How do you get a small protein to hold on to a surface where charged arginines sit beside greasy side chains and stretches of loop backbone? That is the problem posed by this site on a YceI family protein from Aldersonia, and our binder is a helical miniprotein of 79 residues. Every structure and binding outcome I describe comes from computation, not measurement.

Here is the target: MTELTTTAAQPVASGRWTIDCTESTATFAVRDLGRTVNGSVPVSSGEICFDRDGRLVSVCGTVDLAAIDTGNQRRDKDLRNPRFLDLDTHSSARFVADEITPDSDGWAVAGTLTMRGTPVPVCFHAHRDPEVSGLVVRAEARVDRREFGIRAPRVLIGHTITMRISATLVPAP

And here is the starting binder: SMTEEELWDRAYDLMLEAFASADDDKAAERLFSELRRVFNRLVAASDDDEEVREIWREFRREFRRYRRRRRGGGDDDFD

Here is the predicted structure of the unmutated complex.
């Protein structure tokens, strides 16, 4: 095996790139009674595409909400309830980009996140990790849970969910 | 003795029960009294006691509003 030497981030080959679900994470944070609750959901699929000019032109991804883990088994059970995530009916969340705008550090990826059967506009701010020779993209977005119909007293669950993605990508077959 | 973390967990459970029992005046009075006691302990345990006091005031406002709506026969409505 020839040793790979990286002097700077390598140009990204055009075409489709598929998320490596085992090497990728999707996490979130929300305020719960004056505390920050952190949780994770498994990534179940994802794909991005670059054109010949190196522009990011498409993004989609899906997470398995039914496997949510907040570090508290009782909270995870409660989240399945129709009052919260309604996981028996809506076990996944899916994001599809509508418009991708490059910026100085990466991309603004505006799209639609569908959760609880409700499509909501969301913008991820994303960048490529420059310290990795492969393709790793990190992204963050904020959304108001009420847009998905998650109605709970604000005193119990804060309105803003902060979502973070770390996507390890490999060329698509 | 309960840790601050355990006190927050207890407060969470009591608040859920209070909203679920909003139509039952006897239960609501009992739950409100116990919540007040838990919050007094949280104020004593917390580095930021004003934040804890604000959460308590917010709960009181939200719970009273919710009970009024329930007594009027309306659906659940959280502002």

We begin with aspartate in place of Trp8 and methionine in place of Glu62. Carrying these, the binder is predicted to form a weaker interaction than the starting design. Trp8, on helix 1, had rested against the target's Leu33 and Arg35, while Glu62, on helix 3, hydrogen-bonded to the target's backbone at Arg154 and Val155. The variant cannot be placed reliably, so I can only suspect that those contacts are missed.

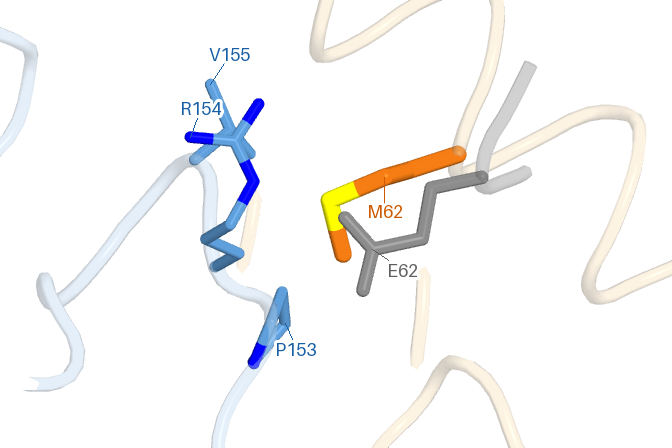
Methionine in place of Glu62 near the target's Pro153, Arg154 and Val155, with the old side chain gray, the new one orange and the target blue. The close-ups each come from a single predicted structure, whose polar contacts are dashed; the text goes by what most predictions agree on, which may be fewer bonds.

With isoleucine in place of Met15 and proline in place of Phe78, the modelled complex seems about as tightly bound. Isoleucine keeps methionine's contacts with the target's Leu33 and Leu156. Proline, in the binder's tail, gives up the ring's packing along target residues Arg151 to Pro153, with little apparent net cost. We keep the starting design.

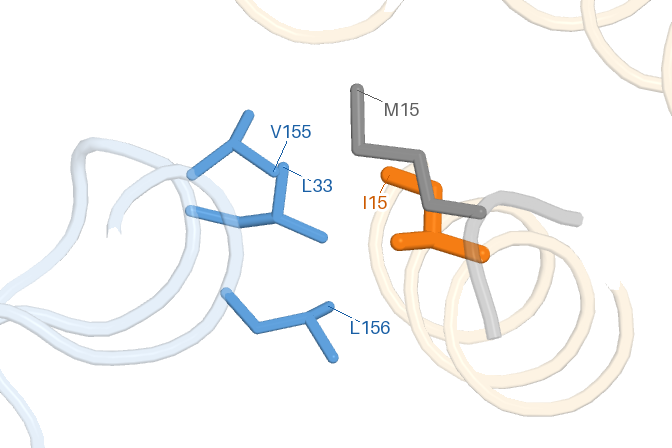
Isoleucine in place of Met15, with the target's Leu33, Val155 and Leu156.

The design with phenylalanine in place of Asp9 and glutamine in place of Glu51 shows far better predicted binding. Asp9 had no steady partner, whereas the ring lies against the target's Asn72 and Arg74. Glu51 only brushed the target's Gly34; glutamine, whose amide can donate a hydrogen bond, now bonds to that backbone. Either change could be responsible, and both are carried forward.

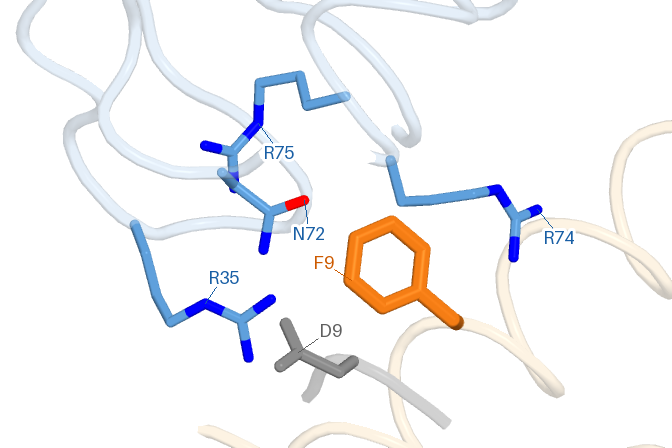
Phenylalanine in place of Asp9, with the target's Asn72, Arg74 and Arg75.

Once we put leucine in place of Met15 and asparagine in place of Gln51, computed affinity is much lower than for the best design so far. Leucine holds the target's Leu156 but loses Leu33, and asparagine loses the bond to Gly34. Both side chains are shorter, so reach may be the trouble.

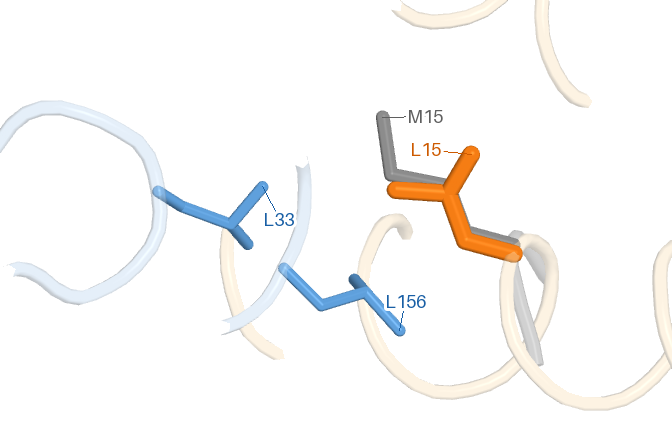
Leucine in place of Met15, with the target's Leu33 and Leu156.

Arginine in place of Phe19, with valine in place of Phe78, is expected to weaken binding greatly. Both rings had touched the target's Pro153, and no trustworthy arrangement emerges without them. Since proline was tolerated at position 78, I suspect the charge at 19, though nothing isolates it.

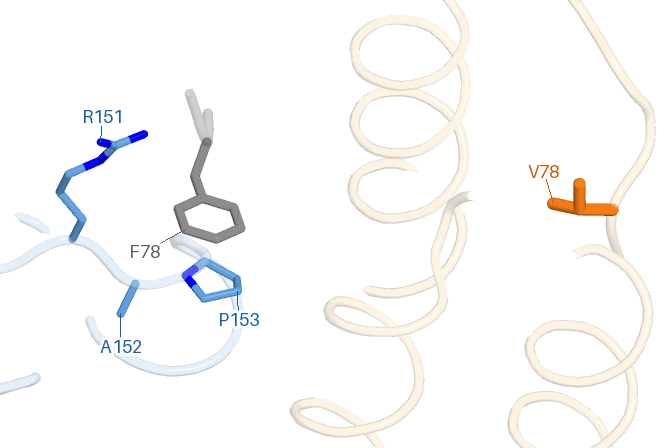
Valine in place of Phe78, laid onto the earlier pose beside the target's Arg151, Ala152 and Pro153.

Carrying arginine in place of Leu16 and tryptophan in place of Asp76, the binder forms a far weaker predicted interaction. Leu16 had packed against the target's Leu156. Arginine pairs with the target's Asp78, but sits near its Arg74 and Arg83, which probably repel it. Meanwhile, tryptophan forfeits the tail's salt bridge and backbone hydrogen bond to the target's Arg151.

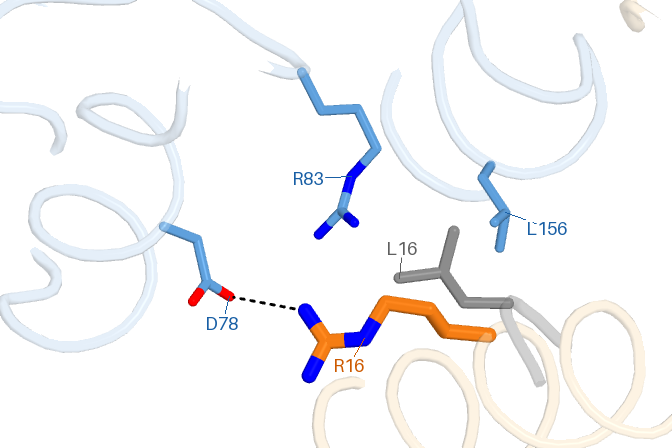
Arginine in place of Leu16, with the target's Asp78, Arg83 and Leu156.

With valine in place of Leu16, methionine in place of Glu58 and leucine in place of Glu62, the modelled complex seems much more loosely bound. Its geometry is too uncertain to read. Glu58 had only grazed the target's Val155, but leucine cannot reproduce Glu62's hydrogen bonds, and valine may fall short of the target's Leu156.

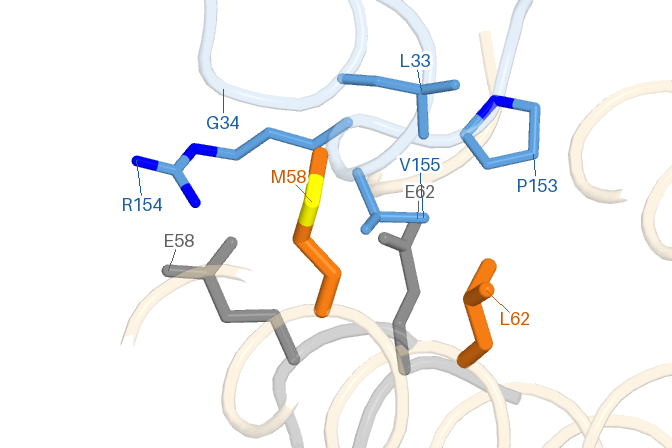
Leucine in place of Glu62 and methionine in place of Glu58, laid onto the earlier pose near the target's Pro153, Arg154 and Val155.

The design with tyrosine in place of Asp13 and isoleucine in place of Phe19 shows far poorer predicted binding. It removes the acid that paired with the target's Arg74 and the ring that met its Pro153. Without a dependable structure, I cannot say what the replacements do.

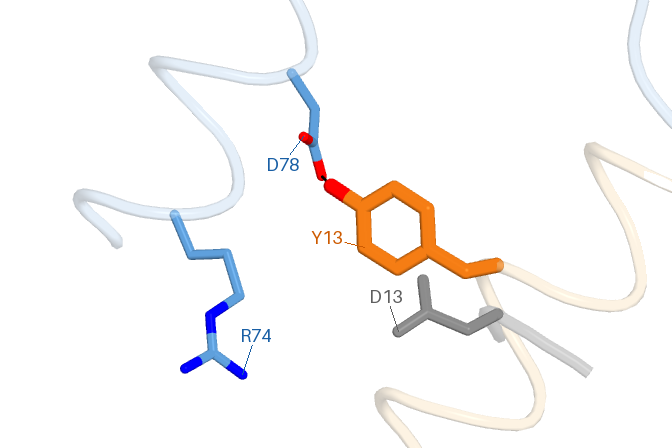
Tyrosine in place of Asp13, with the target's Arg74 and Asp78.

Once we have phenylalanine in place of Tyr12 and tryptophan in place of Leu16, predicted affinity is higher. Phenylalanine keeps the target's Leu33 and Leu156 and adds Phe84 and Ile157. Tryptophan, where leucine met only Leu156, also spreads over the target's Arg83, Phe84, Ala152 and Pro153. Broader nonpolar packing plausibly outweighs the loss of the binder's Gln51 bond to Gly34. This becomes the best design so far.

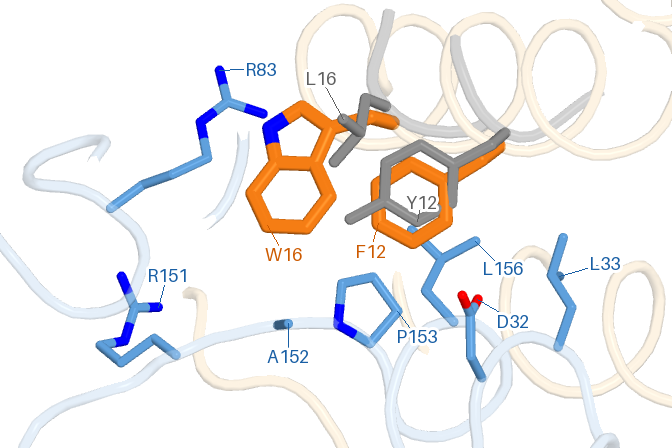
Phenylalanine in place of Tyr12 and tryptophan in place of Leu16, with the target's Leu33, Arg83, Pro153 and Leu156.

Isoleucine in place of Phe12, with arginine in place of Phe78, is expected to weaken binding sharply. Isoleucine no longer reaches the target's Phe84 or Ile157, suggesting that being greasy is not enough here. Arginine abandons the tail's packing and merely skims the target's Arg151.

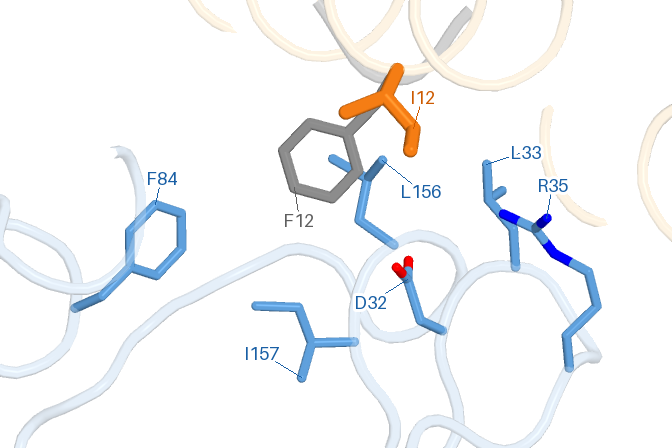
Isoleucine in place of Phe12, with the target's Leu33, Phe84, Leu156 and Ile157.

Carrying isoleucine in place of Phe9 and methionine in place of Phe12, the binder forms a much weaker computed interaction. The first ring had covered the target's Asn72, Arg74 and Arg75, and the second its hydrophobic patch around Leu156. Both replacements make only glancing contact, so flat aromatic faces seem to fit better.

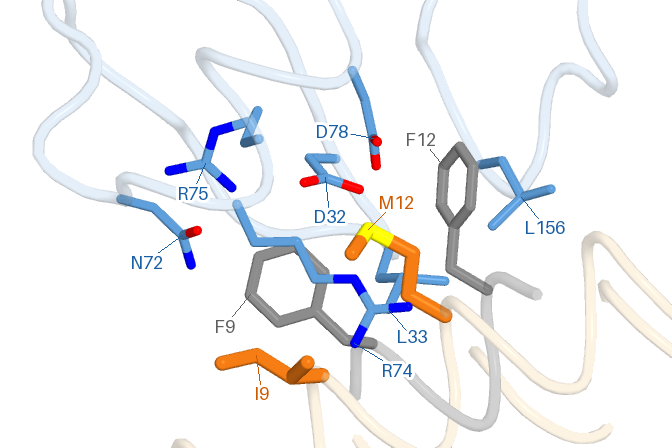
Isoleucine in place of Phe9 and methionine in place of Phe12, with the target's Leu33, Asn72, Arg74 and Leu156.

With arginine in place of Trp8, isoleucine in place of Leu35 and threonine in place of Ile55, the modelled complex seems more tightly bound. Arginine and threonine both preserve packing against the target's Leu33 and add hydrogen bonds to its backbone. The new arginine lies near the target's Arg35, but the binder's Glu4 and Glu5 now pair with that residue, perhaps offsetting the repulsion. Binder position 35, on helix 2, has no steady contact before or after. All three changes go forward.

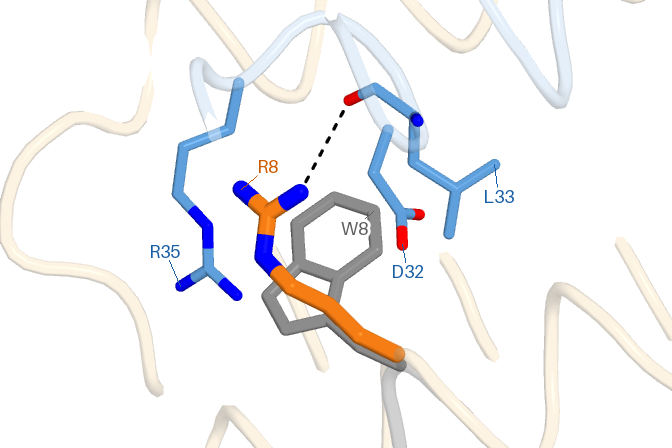
Arginine in place of Trp8, with the target's Asp32, Leu33 and Arg35.

The design with aspartate in place of Arg8, methionine in place of Glu62 and leucine in place of Asp76 shows much poorer predicted binding. The old side chains had bonded to the target's backbone at Leu33, Arg154 and Val155 and paired with its Arg151. No reliable structure tells us which loss matters most.

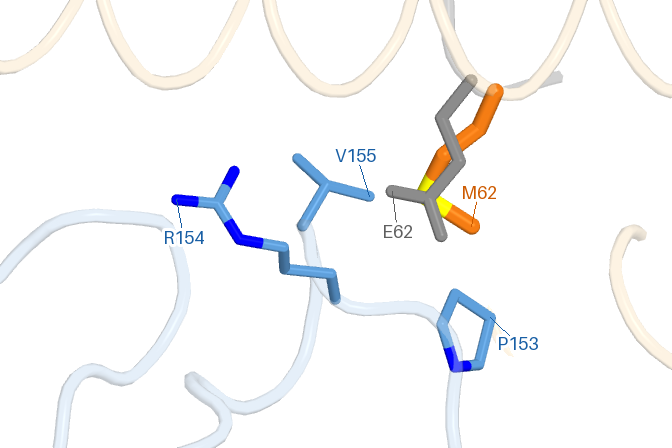
Methionine in place of Glu62, laid onto the earlier pose beside the target's Pro153, Arg154 and Val155.

Once we put leucine in place of Met15 and methionine in place of Glu62, expected affinity is lower. Leucine retains the target's Leu156 but lets go of Leu33 and Val155. Methionine still lies against the target's Arg154 and Val155, without the hydrogen bonds, so packing alone may be an incomplete substitute.

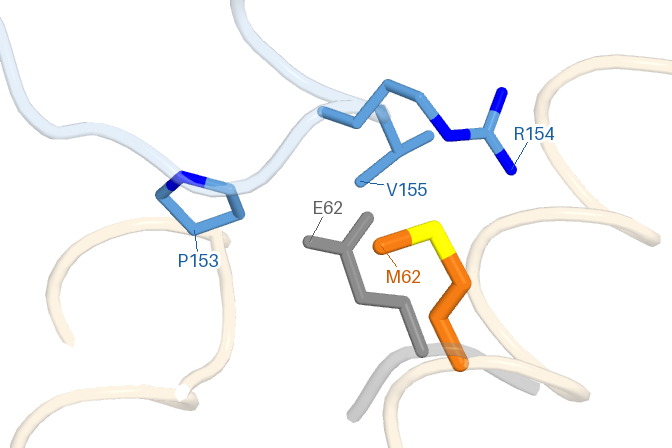
Methionine in place of Glu62, with the target's Pro153, Arg154 and Val155.

Aspartate in place of Glu4, with lysine in place of Glu62, is expected to weaken binding greatly. Aspartate keeps the salt bridge to the target's Arg35. Lysine is the likelier culprit, because it loses the backbone bonds and brings positive charge close to the target's Arg154.

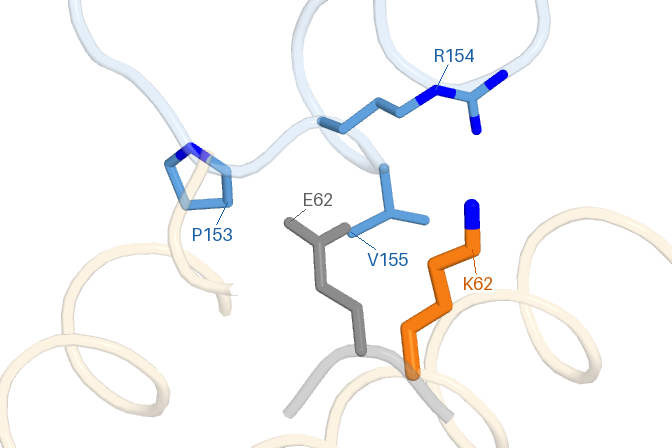
Lysine in place of Glu62, with the target's Pro153, Arg154 and Val155.

Carrying threonine in place of Phe9 and glycine in place of Phe78, the binder forms a far weaker predicted interaction. Threonine touches the target's Arg74 but misses Asn72 and Arg75, and glycine holds nothing steadily. The neighboring Asp77 and Asp79 also lose their links to the target, perhaps because the tail is floppier.

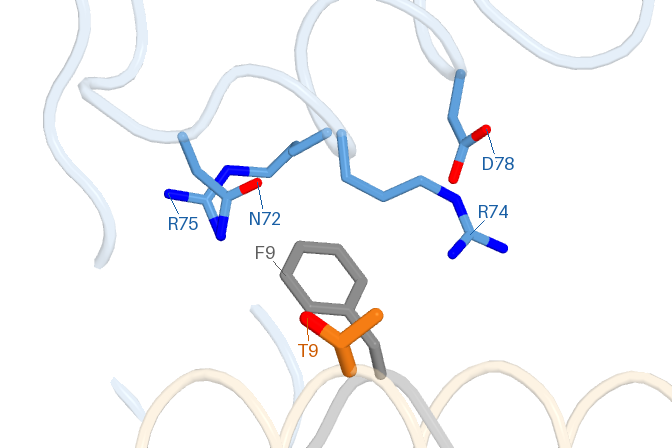
Threonine in place of Phe9, with the target's Asn72, Arg74 and Arg75.

With aspartate in place of Glu58 and leucine in place of Phe59, the modelled complex seems more loosely bound. Position 58 remains marginal, and leucine meets the target's Val155 as the ring did, so the contacts do not explain this result.

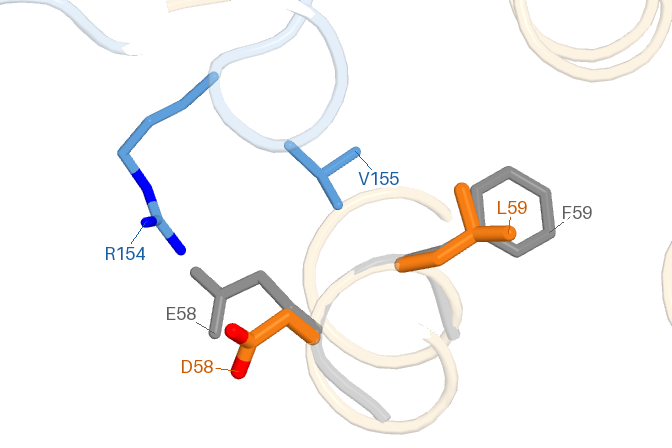
Aspartate in place of Glu58 and leucine in place of Phe59, with the target's Arg154 and Val155.

The best design overall therefore carries Arg8, Phe9, Phe12, Trp16, Ile35, Gln51 and Thr55, and is predicted to bind far better than the start, with a confidently modelled interface.

Here is its sequence: SMTEEELRFRAFDLMWEAFASADDDKAAERLFSEIRRVFNRLVAASDDDEQVRETWREFRREFRRYRRRRRGGGDDDFD

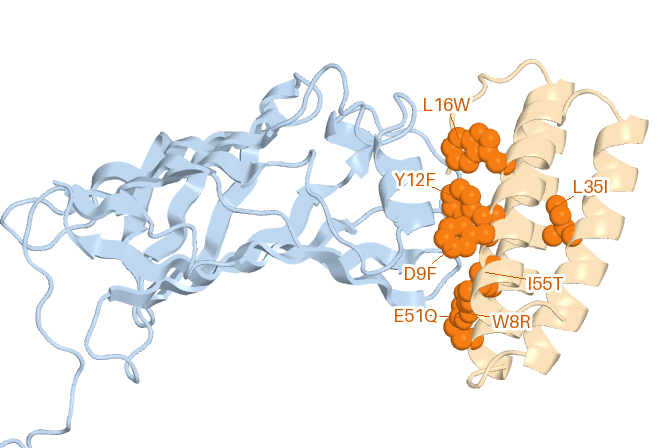
The whole final complex, with the target pale blue, the binder pale orange and side chains that differ from the start as orange spheres.

So what does this target want? The predictions favor an aromatic face on helix 1: Phe9 against the target's Asn72, Arg74 and Arg75, and Phe12, Trp16 and Phe19 across its Phe84, Pro153 and Leu156. Beside them, they favor Met15, which reaches the target's Leu33, and Phe59 on its Val155.

They also favor polar side chains that bond to the target's loop backbone, with the binder's Arg8, Gln51 and Thr55 at Leu33 and Gly34, and its Glu62 at Arg154 and Val155. Acids at binder positions 4, 5, 13, 76 and 77 answer the target's arginines.

The predictions argue against trading the helical rings for smaller aliphatic side chains, against leucine at 15 or aspartate at 8, against replacing Glu62, and against positive charge at 16, 19 or 62. Because the changes always came in groups, each of these preferences remains an inference.